The target is a bacterial nuclear transport factor 2 family protein, and the binder is a nanobody; both are numbered sequentially along the chain shown.

Target sequence: MTEPREIATQFFEAFARRDAETMGSLYRDDATFSDPAFPDLDAQGVRDMWSMLLSRSKDLAITFEVLGENGAVVQTRWVARYTFSGTGRKVENIVTSSQTIVGGKIQKQVDAFDFWRWSGQALGLSGKLLGWSGFLRKKVQGVAAKGLATFREKRRQTS
Starting nanobody, the first template: EVQLVESGGGTVQPGGSLRLSCEVSGTDLTILALGWDRQAPGKQRELVATISYNGRTAYADSVKGRFAISRDKDKNTVYLEMNNLKPEDTAVYYCDVLSIDEEEADILQSWGQGTQVTVSS

Backbone model:
């Protein structure tokens, strides 16, 4: 139960069943998170981010495989399949997560995926033209950050 | 909201030329790319050409060397110069835009109503 690999497995099993509450409970309060779209989230930021993504995507499905562990760090390969709402295009995003487990919870998570491949799938050939540019990356990060901020504000207003 | 106004379609003989144009407008709009898609009867819509905000272009293999996409850098207007037209180019051509709605923080793809291009002898 406290083995790093088992914490990672619990996290991705919760993700596969769309259980954002369990995913969020597996983070320490001092956790940090990054990926290409959200480069710098604190613990409450990442909990809210997973809640937002699952609440907004009706067709998001994931599969995963825990690749192994080195000390407290677990690496997992997972695949997200969904429809990108702004374009209606299907996405199959291949992600590698590195999760550092401390005290039976996630202290740090770094997710990596090929941003160029993602932009081509989500945004089409225009995204392929743009996807390796710093301009598109910054715009996607800005849209993501504002979307999360709006989600968090709505939750405060309805609580 | 994004508005797209297309023009320039018509009927032409094989080997002929046409120039399509599309004016794109909207409030709080950041344009990432402009382009043209086409859909022939009974076929799926396919990308024809696209031009990014920084002037990079890409084309479907079937039109390379015959079609040229351009934009007016002072306006949000995109053009498609179609040369050496063939019967297989017959389709409805749709202007498309990939944009960011800055106020709503959305990335959106939008299409026009389409303009018919017919290549027949």

Every structure here is predicted, and every binding outcome is judged from how the interface looks in such a prediction, not from a measurement.

The first variant carries R56K + A105I, set against the starting nanobody; each later variant is likewise compared with the template, meaning the best design so far. Binder Arg56, in CDR2, lies lightly against target Leu129 and Trp132, while binder Ala105, in CDR3, rests on target Lys146. For this binder, R56K + A105I is predicted to hinder binding, by a large margin, so the template stays. Lys56 keeps only a light touch on Leu129, and Ile105 still rests on Lys146. Nearby, binder Glu102 loses both its salt bridge with target Lys139 and its backbone hydrogen bond to Lys146. The lost charge pairing probably matters, but the pair of replacements can't be separated.

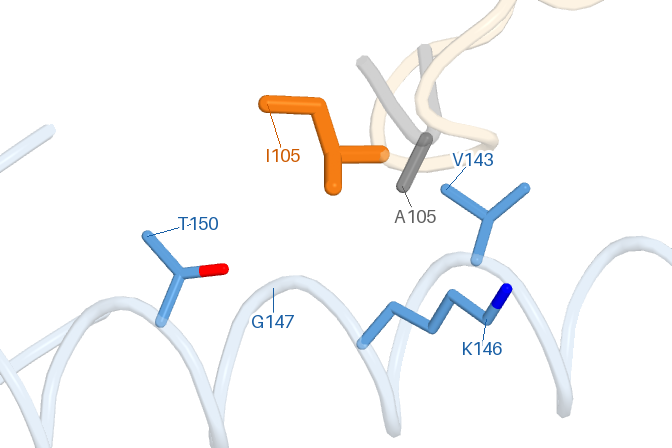
Close-up of A105I, with the old side chain in gray, the new one in orange, and target residues including Val143 and Lys146 in blue. The close-ups each come from a single predicted structure, whose polar contacts are dashed; only those that persist from model to model count as bonds in the text.

The next variant is A58Y + A105D. Binder Ala58, in CDR2, sits against target Leu125 and Leu129; Ala105 covers Lys146. Following A58Y + A105D, the modelled complex shows impaired binding, and the template is kept. Tyr58 holds Leu125 but loses Leu129. Asp105 gains a salt bridge with Lys146, as opposite charges allow, yet binder Glu103 loses its backbone hydrogen bond to that same lysine. One new charge pair apparently doesn't make up for the other changes.

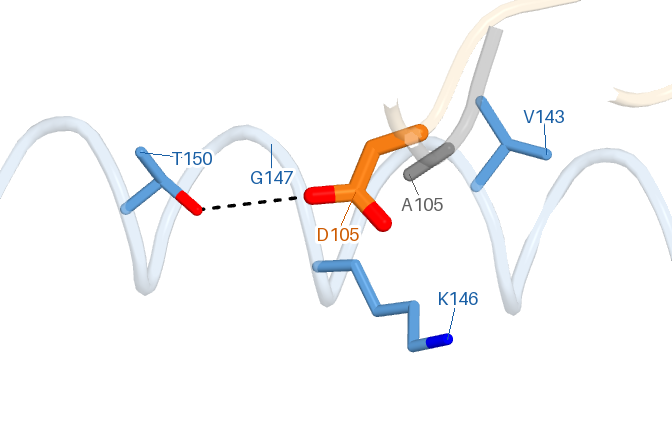
Close-up of A105D beside target Val143 and Lys146.

Now S52T + E103D. Binder Ser52, in CDR2, packs against target Leu130, and Glu103, in CDR3, makes a backbone hydrogen bond to Lys146. As far as binding the target goes, S52T + E103D is predicted to be beneficial, and both replacements enter the template. Thr52 reaches Leu129 as well as Leu130, while Asp103 keeps only a slight contact with Lys146. Threonine's extra methyl group is a plausible source of the gain, since it adds nonpolar surface beside two leucines.

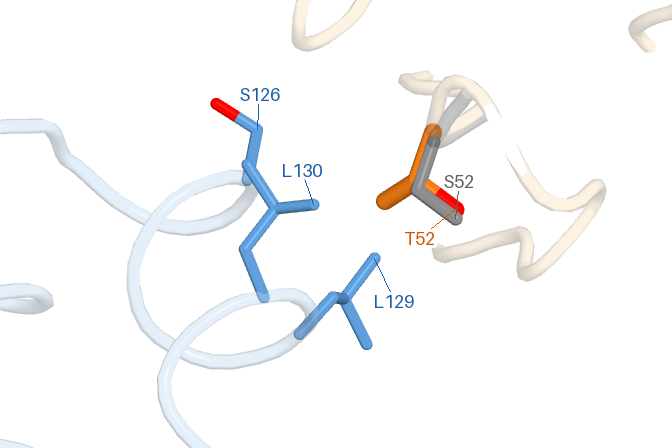
Close-up of S52T beside target Ser126, Leu129 and Leu130.

T30E + E102H follows. Binder Thr30, in CDR1, only grazes target Lys139; Glu102, in CDR3, forms a salt bridge with Lys139 and a backbone hydrogen bond to Lys146. This variant is predicted to bind more strongly than the running best, and both replacements carry forward. Glu30 now lies against Lys139 and pairs with its charge, while His102 keeps the backbone hydrogen bond. The salt bridge has in effect moved from CDR3 to CDR1, which may suit the complex better, though the two replacements are not tested apart.

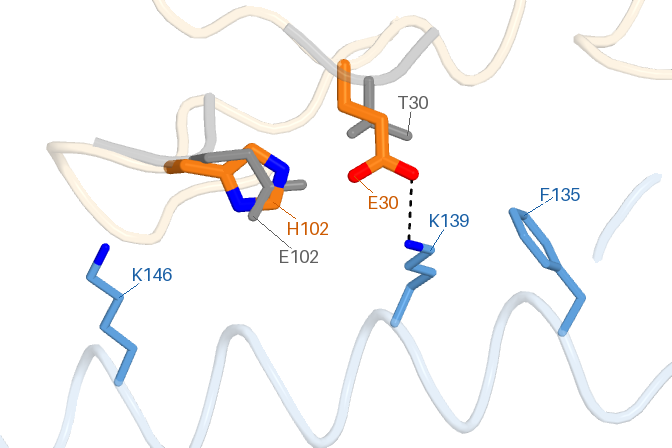
Close-up of T30E and E102H beside target Phe135, Lys139 and Lys146.

The next variant has T50Q + I100E. Binder Thr50, in CDR2, packs against Leu125, and binder Ile100, in CDR3, against Lys139 and Val143. For this binder, T50Q + I100E is expected to hinder binding, again by a large margin, and the template stands. Gln50 gives up Leu125 for Ser126, which it both touches and hydrogen-bonds. Glu100 keeps Val143 but not Lys139, which binder Leu32 now contacts instead. The likely cost is polarity: both new side chains are more polar than this largely greasy surface favors.

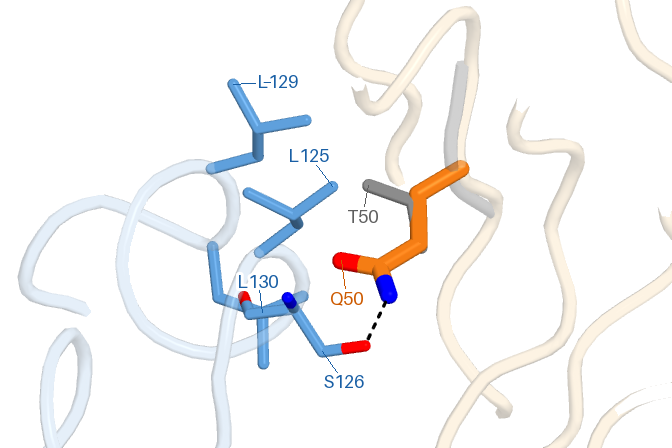
Close-up of T50Q, with the old binder laid onto the new pose, beside target Leu125, Ser126, Leu129 and Leu130.

E30T + Y53V + Q109R comes next. Glu30 holds its salt bridge with Lys139; binder Tyr53, in CDR2, covers Leu130 and Phe135; binder Gln109, in CDR3, pairs backbone to backbone with target Gly86 and touches Thr87. Following E30T + Y53V + Q109R, the complex shows essentially unchanged predicted binding, so the template stays. Thr30 merely grazes Lys139, and Val53 keeps Phe135 alone. Arg109 retains the Gly86 pairing, while its side chain hydrogen-bonds to the backbone of Leu123 and to Ser126. Thr50 loses Leu125 and Ala58 loses Leu129. The new arginine contacts may offset these losses.

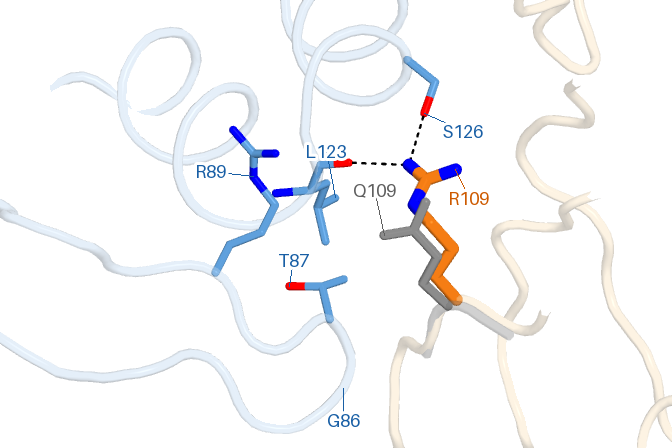
Close-up of Q109R beside target Gly86, Thr87, Leu123 and Ser126.

Next is T52I + Y53W + A58V, all in CDR2. Thr52 lies on Leu129 and Leu130, Tyr53 on Leu130 and Phe135, and Ala58 on Leu125 and Leu129. As far as binding the target goes, T52I + Y53W + A58V is predicted to be detrimental, and none is kept. Ile52 and Trp53 hold the same neighbors, but Val58 loses Leu125, as does Thr50, and Arg56 loses a hydrogen bond from its side chain to the backbone of Leu129. Added bulk may be disturbing a patch that is already well filled.

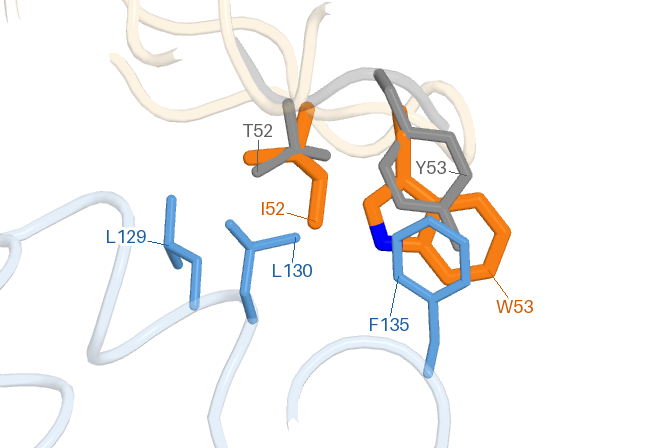
Close-up of T52I and Y53W beside target Leu129, Leu130 and Phe135.

In T57I + H102E, binder Thr57, in CDR2, starts with a slight contact to Leu129, and His102 with its backbone hydrogen bond to Lys146. This variant is predicted to bind about as strongly as the running best, and the template is unchanged. Ile57 touches Leu129 just as lightly. Glu102 loses the hydrogen bond and only grazes Lys146, and Thr50 loses Leu125. Contacts disappear without a matching penalty, and the model doesn't show why.

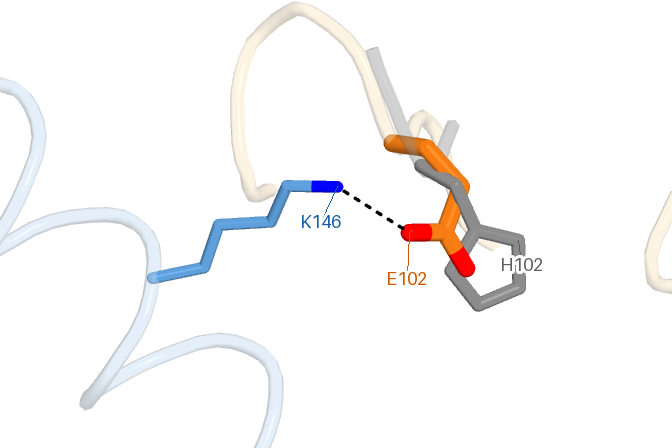
Close-up of H102E beside target Lys146.

L32K + T52A + D106R touches three places. Binder Leu32, in CDR1, packs against Phe135; Thr52 covers Leu129 and Leu130; binder Asp106, in CDR3, lightly meets the target's own Arg56, Gly86 and Val143. For this binder, L32K + T52A + D106R is predicted to hinder binding severely, and the template stays. The model doesn't settle on a reliable placement, so there are no new contacts to interpret. Putting a charged lysine where a greasy leucine met Phe135 is one likely contributor.

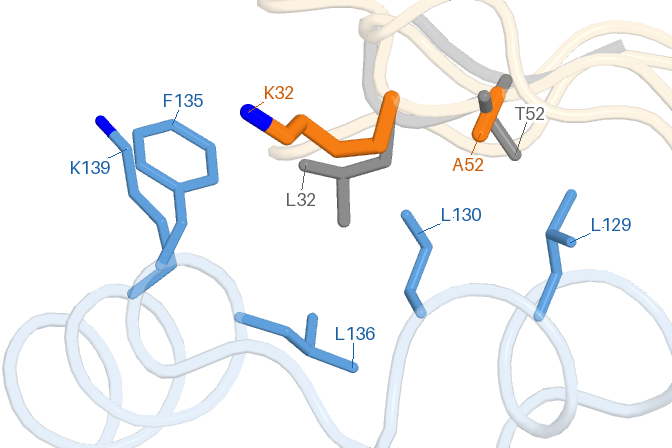
Close-up of L32K and T52A beside target Leu129, Leu130, Phe135 and Lys139.

The next variant is D103T + L108F, both in CDR3. Asp103 has no lasting contact with the target, and binder Leu108 packs against Gly86. Following D103T + L108F, predicted binding is about the same, and the template is retained. Thr103 grazes Lys146, and Phe108 still covers Gly86. With so little altered at the interface, a level result is unsurprising.

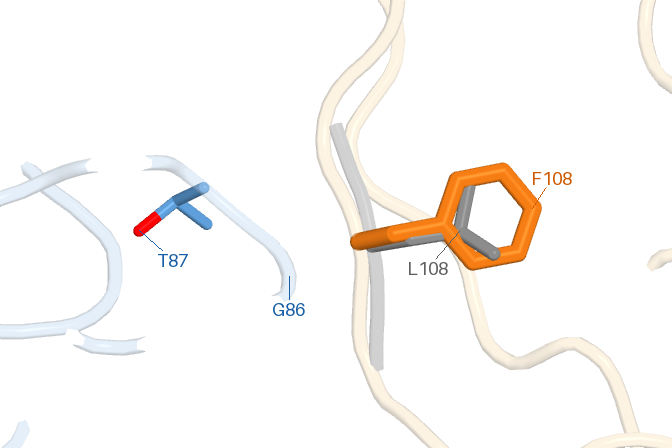
Close-up of L108F beside target Gly86 and Thr87.

T52Y + Q109Y replaces Thr52, which rests on Leu129 and Leu130, and Gln109, which pairs with the Gly86 backbone and touches Thr87. As far as binding the target goes, T52Y + Q109Y is predicted to be strongly detrimental, and the template stands. Once more the modelled placement is too uncertain to read contacts from. Two large aromatic rings may simply be too bulky here, but which one does the harm is unknown.

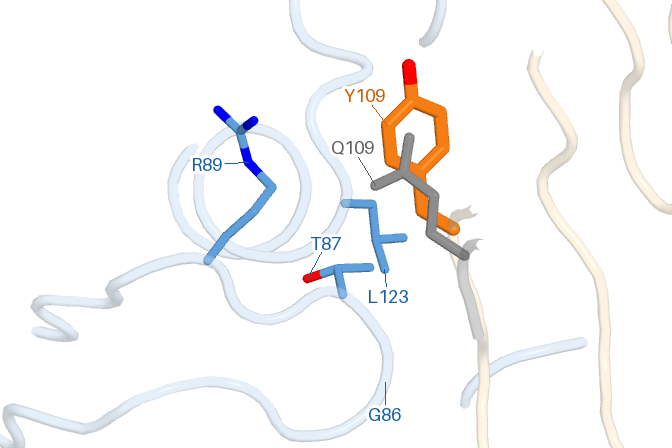
Close-up of Q109Y beside target Gly86, Thr87 and Leu123.

L32A + R56H begins from Leu32 on Phe135 and Arg56, which hydrogen-bonds to the Leu129 backbone and lies against Trp132. This variant is predicted to bind far more weakly than the running best, so neither replacement is kept. Ala32 has no lasting contact, and His56 only brushes Leu129. Thr52 loses Leu129, Tyr53 loses Leu130, and His102 loses its hydrogen bond to Lys146. Both new side chains are smaller, and the shortfall in reach probably loosens the neighborhood.

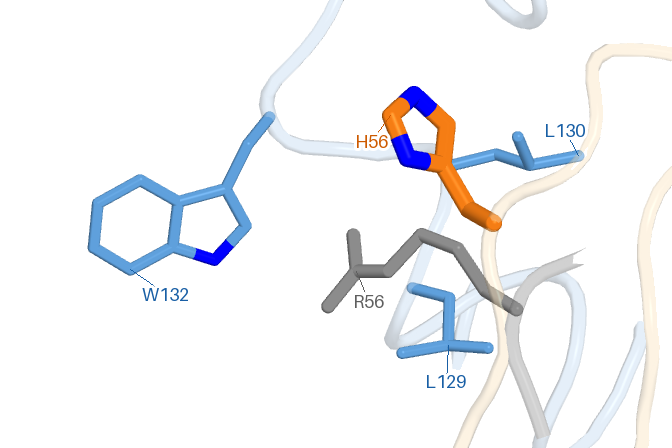
Close-up of R56H beside target Leu129, Leu130 and Trp132.

In L32H + T50Y + D103E, Leu32 packs against Phe135, Thr50 against Leu125, and Asp103 against nothing lasting. For this binder, L32H + T50Y + D103E is expected to hinder binding, and the template remains. The nanobody sits differently on the target: His32 lightly meets Leu129 and Leu130, Tyr50 covers Leu125 and Leu129, and Glu103 still lacks a steady partner. Losing the greasy Leu32 contact with Phe135 may contribute, but the shifted pose blurs any single cause.

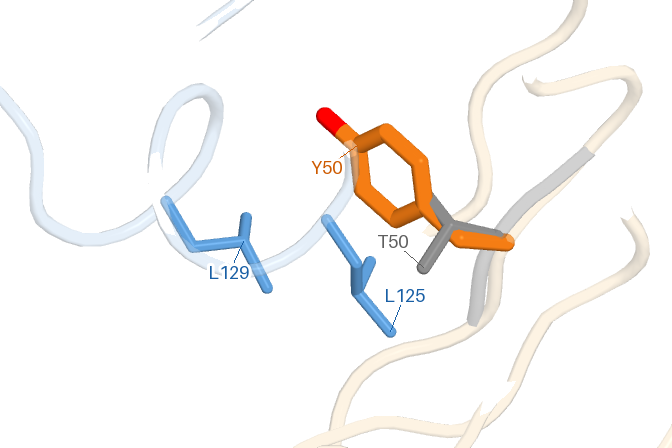
Close-up of T50Y, with the old binder laid onto the new pose, beside target Leu125 and Leu129.

Y53N + D103E pairs Tyr53, which spans Leu130 and Phe135, with the largely idle Asp103. Following Y53N + D103E, the complex shows essentially unchanged predicted binding, and the template stays. Asn53 keeps Phe135 but loses Leu130, and Glu103 grazes Lys146. The tyrosine's full reach seems dispensable here.

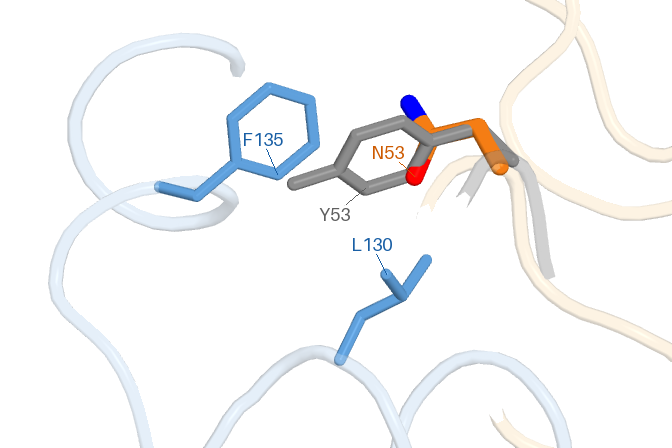
Close-up of Y53N beside target Leu130 and Phe135.

Y53V + D106E + Q109R starts from Tyr53 on Leu130 and Phe135, Asp106 lightly against the target's Arg56, Gly86 and Val143, and Gln109 on Gly86 and Thr87. As far as binding the target goes, Y53V + D106E + Q109R is predicted to be beneficial, and all three replacements join the template. Val53 keeps Phe135, and Glu106 stays near Gly86 and Val143 while reaching Ser85. Arg109 keeps its Gly86 pairing and adds side-chain hydrogen bonds to the Leu123 backbone and to Ser126. Binder Ile107 gains Val140, though Thr50 loses Leu125 and Ala58 loses Leu129. The added hydrogen bonds are a likely help. Y53V + Q109R was level earlier alongside E30T, so keeping Glu30, adding D106E, or both may make the difference.

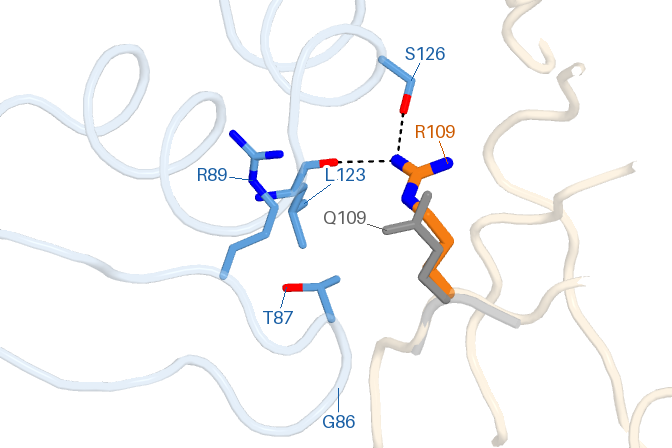
Close-up of Q109R beside target Gly86, Thr87, Leu123 and Ser126.

T52I + H102I replaces Thr52, on Leu129 and Leu130, and His102, with its backbone hydrogen bond to Lys146. This variant is predicted to bind more weakly than the running best, and the template is kept. Ile52 holds both leucines and adds Ser126; Ile102 loses the hydrogen bond and only grazes Lys146. That loss isn't a sufficient explanation, because H102E lost the same bond at no predicted cost.

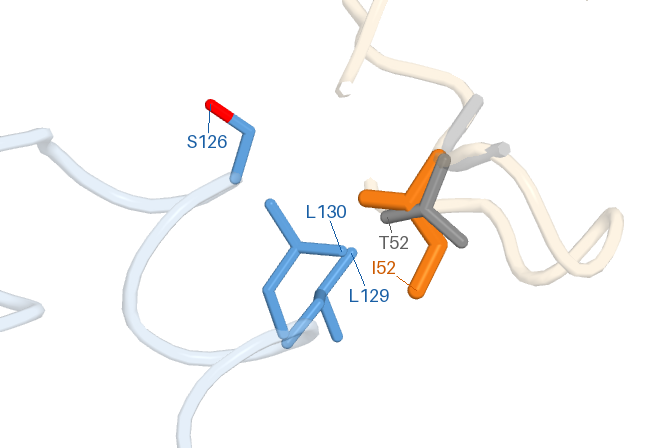
Close-up of T52I beside target Ser126, Leu129 and Leu130.

The best design overall is therefore the one that gained Y53V + D106E + Q109R. It also carries T30E, S52T, E102H and E103D, and is predicted to bind far better than the starting nanobody.

Best design: EVQLVESGGGTVQPGGSLRLSCEVSGTDLEILALGWDRQAPGKQRELVATITVNGRTAYADSVKGRFAISRDKDKNTVYLEMNNLKPEDTAVYYCDVLSIDHDEAEILRSWGQGTQVTVSS

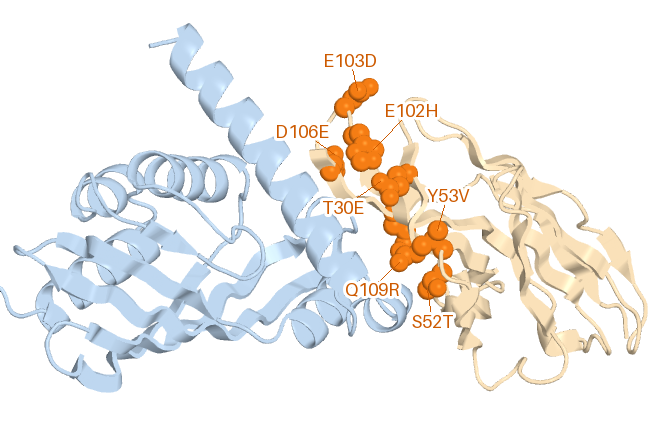
The whole final complex, with the target in pale blue, the binder in pale orange, and the side chains that differ from the start as orange spheres.

What this target wants, as far as the predictions go, is a nanobody that covers a greasy helical surface and answers the lysines at its edge. At binder position 32, they favor leucine against Phe135; lysine, alanine and histidine all appear in weaker variants, though never alone. Position 52 favors threonine beside Leu129 and Leu130, with isoleucine, alanine and tyrosine all found in losing combinations. Small residues also look safest at 50, 58 and 105, and isoleucine at 100. Position 53 is more forgiving: valine and asparagine are tolerated.

Polar and charged groups help where they have a partner. Glutamate at 30 can pair with Lys139, and arginine at 109 can reach the Leu123 backbone and Ser126. Arginine at 56 holds the Leu129 backbone and Trp132, and both lysine and histidine there accompany large predicted losses. Position 103 matters little by its contacts, and 108 accepts leucine or phenylalanine. The predictions advise against polar side chains in the greasy patch and extra bulk in CDR2, but most of these replacements were tested together, so each lesson is a lead rather than a rule.